# Reading a nanobody interface, swap by swap

The starting nanobody lays its CDR2 alongside a strand of the target, a putative anti-sigma-B factor antagonist from Legionella, and rests the loop's tip against a neighboring helix. All structures here are computed, and every verdict on binding is a prediction drawn from them, not a measurement.

Target: MTTIKFKPETNLTFKTVVTVRNQLYQAMAESPAEKFCLDLSAVNHCDSAGLALIIEARKLCKQKNKIFDVVGISPETQSLAEFCGVKSLLQFA

Starting design: QLQLVESGGGLVQAGGSMRLSCAASRNTENMGVGWHRQAPGKQRELVAKIGVYAEVYLDSVKGRFTISRDNTKNTVYLQMNSLKVEDTAVYYCAALDYSRGKEYWGQGTQVTVSS

Co-folded model of the target and the binder:
């Protein structure tokens, strides 16, 4: 079993999300791996558009029968997810 | 047309670390470059690959091995930490040139992990 690790090096916000989304789709196309890991450890700021991208990534993985994993979620991003009622979509265990 | 030369293999104790290097004869930043390994009696398996936007890892090495690329030296590295006896294999560097549809392979380097 192999894992694609995609690590965006920019913020996940309304201003960046289209670019990051395109990179994510290209990363997924680079390999037929069974698991996709979104590594957010280099993301300094995430707004509601960024959360929507994370949710879209999870949905895309489900559609492709891939295991989705998110790592490196900042406390700010966790708090935003709780506020938006989507914390369970970001949990790993 | 593209030459790949591996280095850094050898004998190491379990729990130890080792770094493999793959020196390319030209720039590979727009290629998928990775490491495959083959243990005796087993099929060759992908260990790690660095692409344009993503890295790919075999799950049994994820968290212990890290692939990286230094485009100024045309070199791809595999940092192997927390080595286990089952990591013993010949490790091959491979590059896929998407524009030409060609694969290039190194000759391999032996990694032996002793208990």
């Amino acid at each position: 079993m192999t894992t694609i690790k995609f690590k965006p090096e920019t913020n996940l916000t309304f201003k960046t999300v289209v670019t990051v989304r395109n990179q994510l789709y290209q990363a997924m196309a680079e390999s037929p791996a069974e698991k996709f890991c979104l590594d957010l450890s280099a993301v300094n700021h995430c707004d509601s558009a960024g959360l929507a991208l994370i949710i879209e990534a999870r949905k895309l993985c489900k559609q492709k029968n891939k295991i989705f994993d998110v790592v490196g979620i900042s406390p700010e991003t966790q708090s935003l997810a709780e506020f938006c009622g989507v914390k369970s979509l970001l949990q790993f265990a | 047309q593209l030459q790949l030369v591996e280095s850094g293999g050898g004998l190491v104790q379990a729990g130890g670390s080792m770094r493999l290097s793959c020196a390319a004869s030209r720039n590979t930043e727009n290629m998928g470059v990775g490491w495959h390994r083959q243990a005796p009696g087993k099929q060759r398996e992908l260990v790690a690959k660095i692409g344009v936007y993503a890295e790919v890892y075999l799950d049994s090495v994820k968290g212990r091995f890290t692939i990286s690329r230094d485009n100024t030296k045309n070199t791809v590295y595999l940092q192997m930490n927390s080595l286990k006896v089952e990591d013993t294999a010949v490790y091959y560097c491979a590059a896929l040139d998407y524009s030409r549809g060609k694969e290039y392979w190194g000759q391999g380097t032996q990694v032996t992990v002793s208990s």

Numbering is sequential along each chain, not by antibody convention, and residues belong to the binder unless marked as the target's. Glu55, Tyr57 and framework Asp59 pair their backbones with target Lys5, Thr3 and Met1. Tyr53 nestles against target Phe6, Gln23, Gln26 and Ala27, while Lys49 hydrogen-bonds to the backbone of target Glu30.

## Step 1

Problem: What does L96E do in CDR3?

Solution: Predicted binding is improved, and this variant becomes the current lead. Neither leucine nor glutamate holds a steady contact with the target, so the contacts leave the gain unexplained.

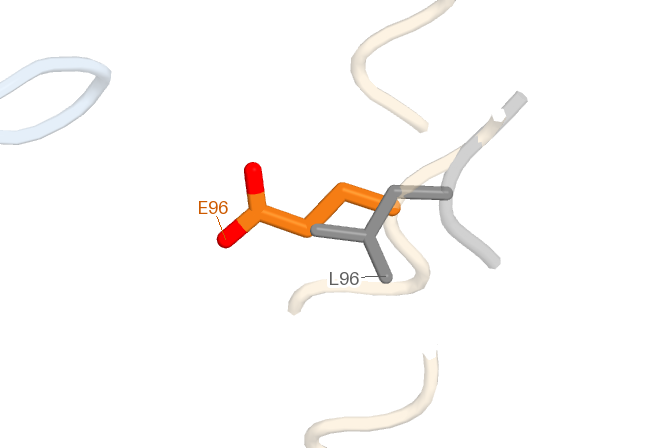
L96E, with the old side chain gray and the new orange; target residues, blue in close-ups, are too distant to appear. Throughout, dashed lines are the polar contacts of just the one model drawn; a bond that most other predictions lack is treated as absent in the text.

## Step 2

Problem: How do Y53S and E55Q fare in CDR2?

Solution: They bring a large predicted loss and are dropped. The variant cannot be placed reliably. Serine probably cannot replace the ring lying against the target helix, though either swap could contribute.

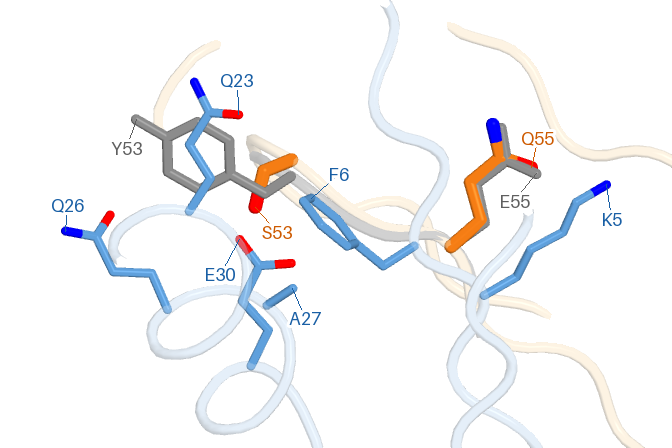
Y53S and E55Q laid onto the earlier pose, near target Lys5, Phe6, Gln23 and Gln26.

## Step 3

Problem: What follows from Y98R in CDR3?

Solution: The swap is expected to help and is kept. Tyrosine rests on target Glu30, whereas arginine only grazes target Ala29 and Glu30. Its positive charge may suit this acidic spot.

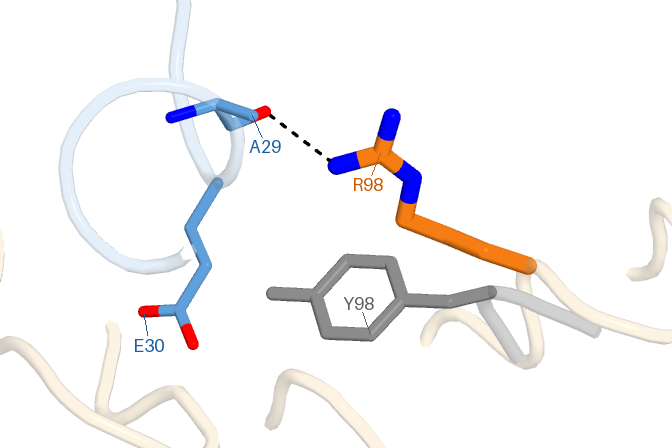
Y98R beside target Ala29 and Glu30.

## Step 4

Problem: What if L58A in CDR2 accompanies R98Y?

Solution: Predicted binding is sharply reduced, so the current lead stands. Position 58 skims target Met1 and Thr2 either way, but Asp59 loses its packing against target Thr2 and Lys35. Tyrosine returns to target Glu30, undoing the previous step, which probably explains part of the loss.

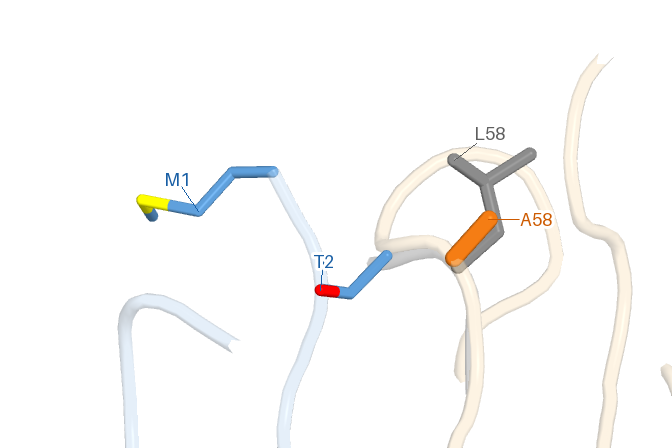
L58A beside target Met1 and Thr2.

## Step 5

Problem: How does CDR2 respond to A54Y with E55Q?

Solution: The pair is expected to hurt badly and is discarded. Gln55 keeps the backbone pairing. Tyr54 reaches target Ile4, Ala27 and Glu30, but Lys49 and Val52 lose their hydrogen bonds to that glutamate. The bulky ring may displace the loop.

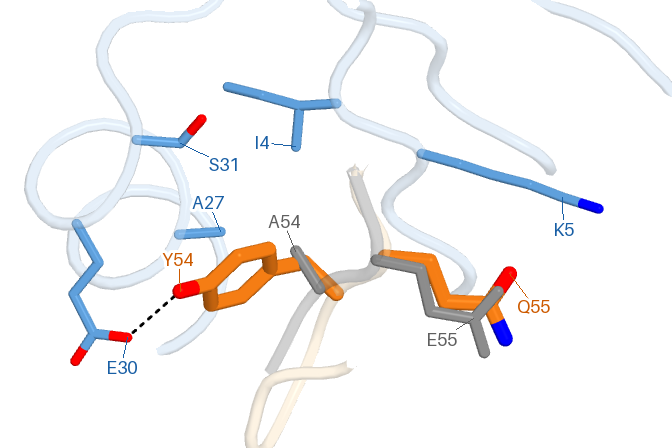
A54Y and E55Q with target Ile4, Lys5, Ala27 and Glu30.

## Step 6

Problem: What comes of enlarging two CDR2 valines through V52I and V56I?

Solution: The result is a predicted gain, and both carry forward. Ile52 retains the backbone bond to target Glu30, and Ile56 still meets target Ile4 and Ser31. Tyr53 settles against target Phe6, suggesting a subtle adjustment that neither swap can claim alone.

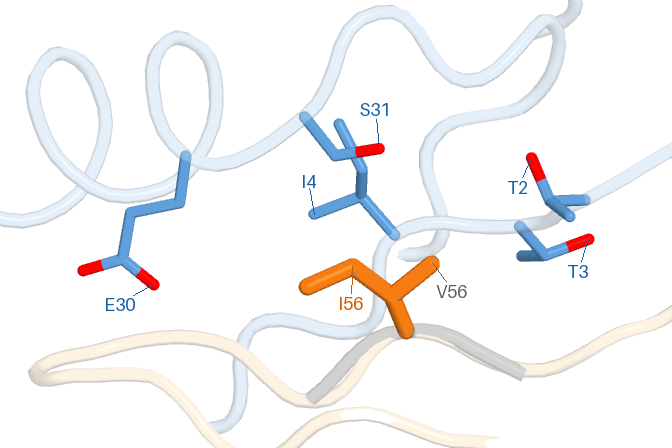
V56I among target Ile4, Glu30 and Ser31.

## Step 7

Problem: What is the effect of E55D, which shortens an acidic side chain?

Solution: It is predicted to diminish binding greatly, so Glu55 stays. The backbone bond to target Lys5 survives, but Lys49 loses its bond to target Glu30 and Tyr53 leaves target Phe6. Aspartate generally suits strands less well, which may unsettle the loop.

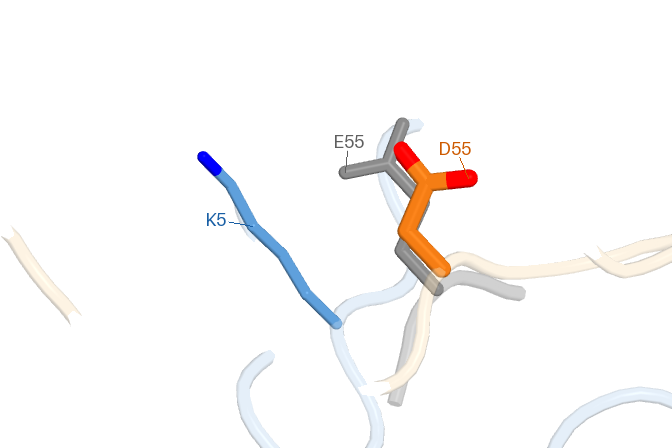
E55D beside target Lys5.

## Step 8

Problem: How does R98F compare with the current lead?

Solution: It is less likely to bind, by the model, and arginine remains. Arg98 has no steady contact here, and phenylalanine merely brushes target Glu30. Losing a longer-range charge attraction could account for the difference.

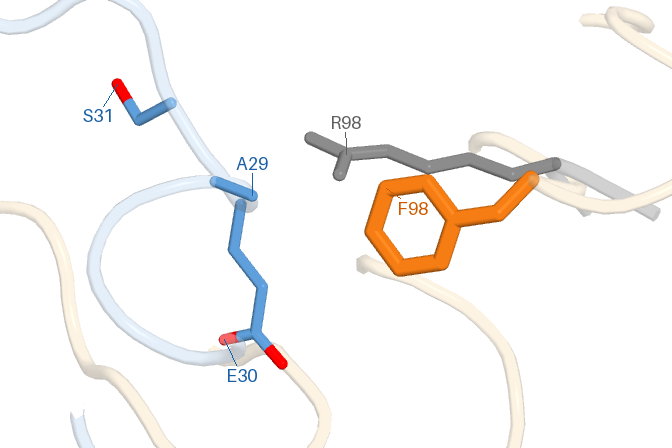
R98F near target Ala29, Glu30 and Ser31.

## Step 9

Problem: What happens with A54D?

Solution: Predicted binding falls steeply, and the swap is rejected. No dependable pose emerges. Alanine sits against target Ala27 with its backbone bonded to target Glu30, so aspartate plausibly forces a negative charge into tight quarters beside another.

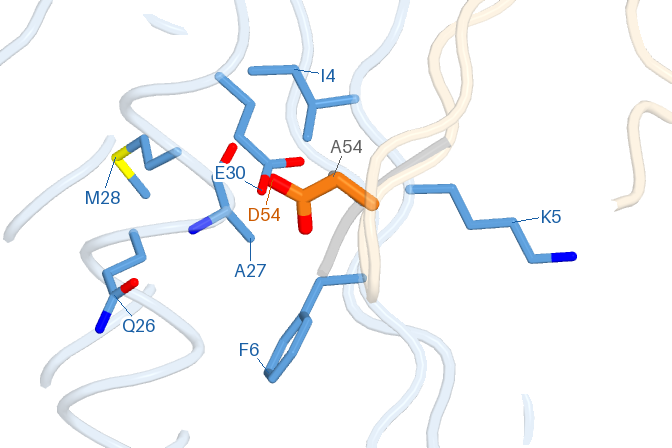
A54D laid onto the earlier pose, near target Ile4, Ala27 and Glu30.

## Step 10

Problem: Where do I56V and Y57L take the design?

Solution: Together they are predicted to boost binding, and both enter the current lead. Leu57 keeps the backbone bond to target Thr3, Val56 adds contact with target Glu30, and Leu58 meets target Thr2. Lys49 gains a salt bridge to target Glu30, perhaps outweighing the backbone bonds that Ile52 and Tyr53 lose there.

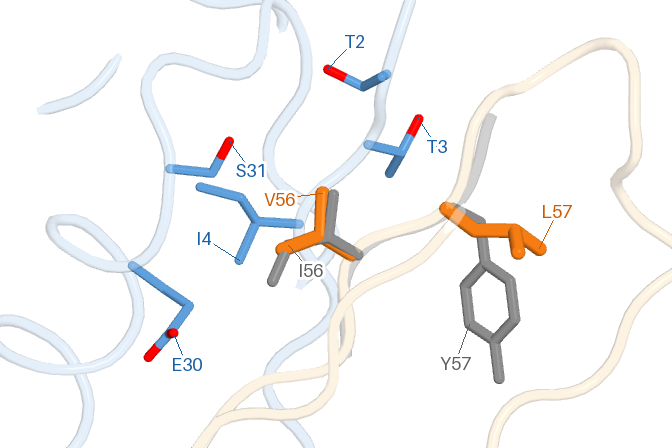
I56V and Y57L with target Thr2, Thr3, Ile4 and Glu30.

## Step 11

Problem: What do G51K and L57H do in CDR2?

Solution: They cause a large predicted loss and are set aside. Lys51 bonds to the backbone of target Ala27 and His57 leans on target Thr3, but Lys49 loses its hold on target Glu30. The new contacts apparently fail to compensate.

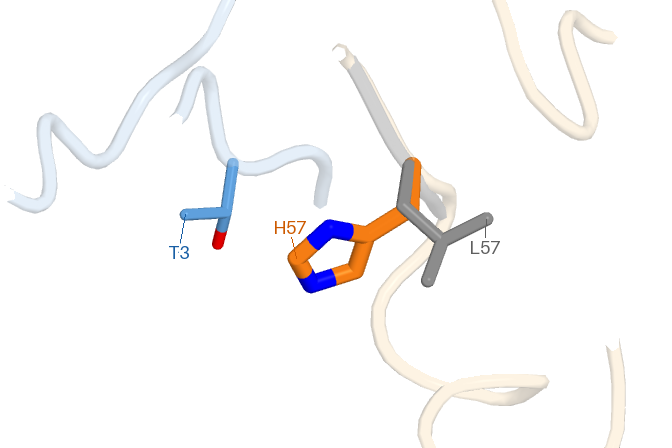
L57H beside target Thr3.

## Step 12

Problem: How does L58M fare alongside E96N?

Solution: Predicted binding is essentially unchanged, and the current lead stays. Methionine touches target Thr2 more lightly, while asparagine removes a negative charge now close to target Glu30. These effects may cancel, or both may be small.

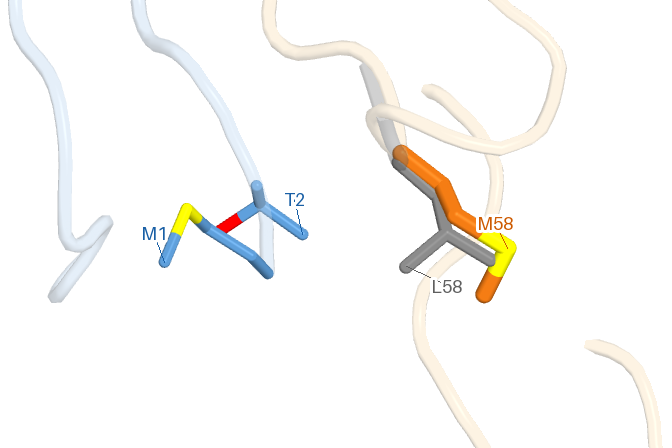
L58M beside target Met1 and Thr2.

## Step 13

Problem: What about G32Y in CDR1 with L57I?

Solution: This variant is far less likely to bind, by the model, and is dropped. Ile57 preserves the backbone pairing, and Tyr32 only skims target Ile4 and Glu30. Glu55 gains a salt bridge to target Lys5, but Lys49 loses its hydrogen bond and packing with target Glu30, possibly through crowding by the new ring.

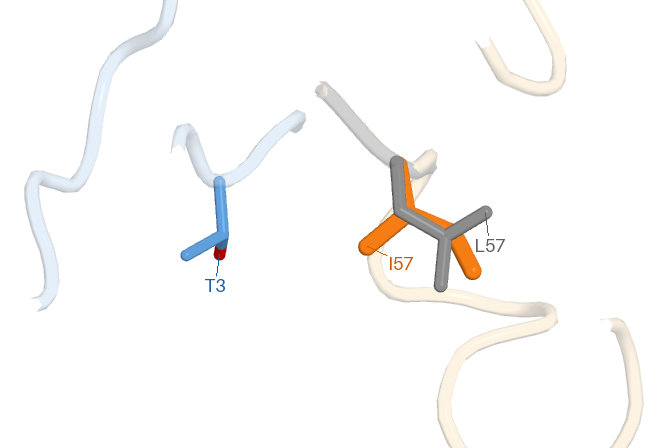
L57I beside target Thr3.

## Step 14

Problem: What does R98N change?

Solution: Predicted binding is reduced, so Arg98 is retained. In the current lead, arginine bonds to the backbone of target Ala29. Shorter, neutral asparagine makes no lasting contact, and the Lys49 salt bridge disappears. Both reach and charge may matter.

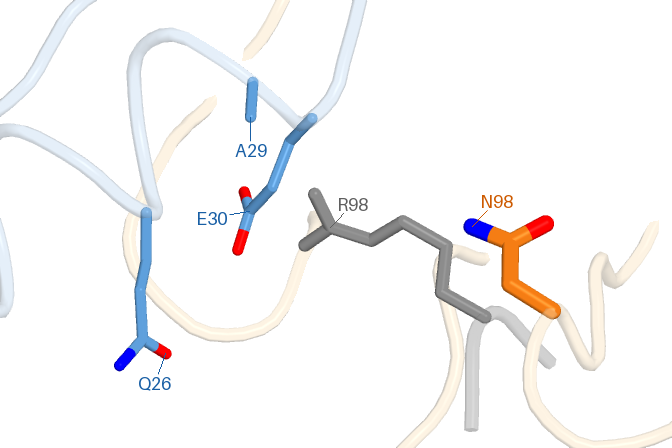
R98N near target Gln26, Ala29 and Glu30.

## Step 15

Problem: How do the adjacent swaps L57F and L58A perform?

Solution: They are expected to hurt, and neither is kept. Phe57 maintains the backbone bond to target Thr3, but Ala58 has little hold on target Thr2. Ile52 and Tyr53 regain backbone bonds to target Glu30 as Lys49 loses its salt bridge, seemingly a poor trade.

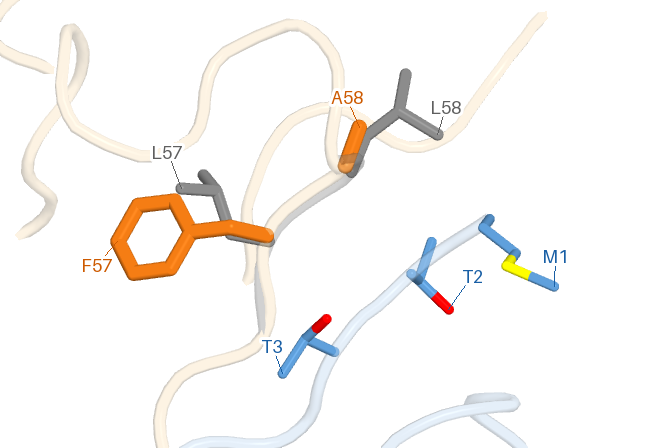
L57F and L58A along target Met1, Thr2 and Thr3.

## Step 16

Problem: What do L58A and R98Y do when applied to the current lead?

Solution: As in step 4, the predicted loss is large and the pair is rejected. Ala58 loosens contact with target Thr2. Tyr98 rests on target Glu30 instead of bonding to target Ala29, and the Lys49 salt bridge goes. Both swaps may contribute.

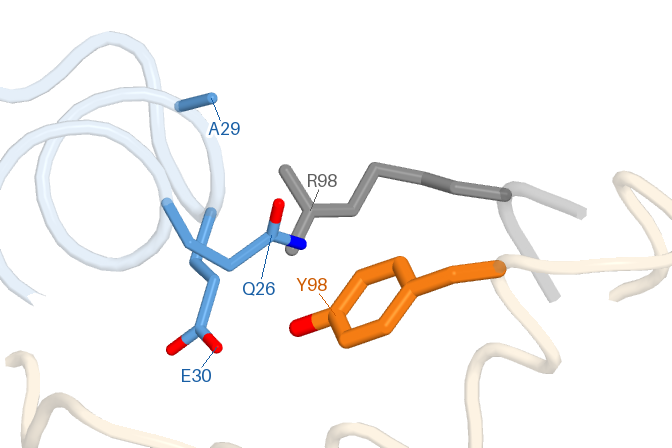
R98Y near target Gln26, Ala29 and Glu30.

## What this target wants from a binder

The best design overall carries V52I, Y57L, L96E and Y98R. Its predicted binding is greatly improved over the start, and its interface is modelled with confidence.

Final design: QLQLVESGGGLVQAGGSMRLSCAASRNTENMGVGWHRQAPGKQRELVAKIGIYAEVLLDSVKGRFTISRDNTKNTVYLQMNSLKVEDTAVYYCAAEDRSRGKEYWGQGTQVTVSS

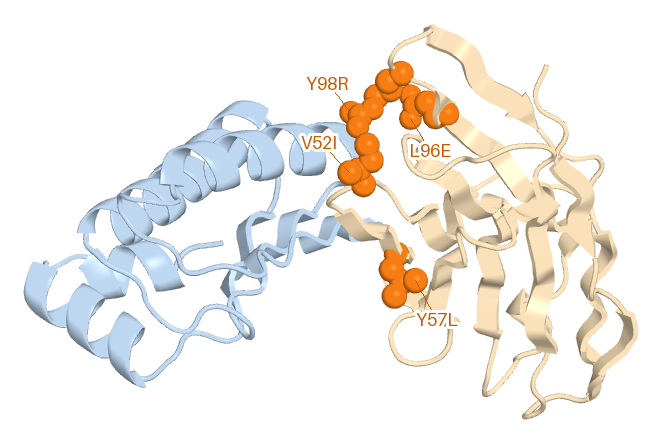
The final complex, with the target pale blue, the binder pale orange and side chains that differ from the start as orange spheres.

The predictions favor backbone pairing from positions 55, 57 and 59 to the target's N-terminal stretch. Along it, they prefer glutamate to aspartate at 55, and the combination of Val56 and Leu57. A sizeable aliphatic side chain seems to suit 58, while Asp59 forms a salt bridge with target Lys35.

Against the helix, they favor aromatic Tyr53 and small, neutral Ala54. Around target Glu30, they favor long, positive side chains: Lys49 for the salt bridge, and Arg98 over tyrosine, phenylalanine or asparagine. Glutamate beats leucine at 96 for reasons the contacts do not reveal.

The predictions argue against aspartate at 54 or 55. They also caution against bulk at 32, 51 or 54, serine at 53 and alanine at 58, although that evidence comes only from paired swaps.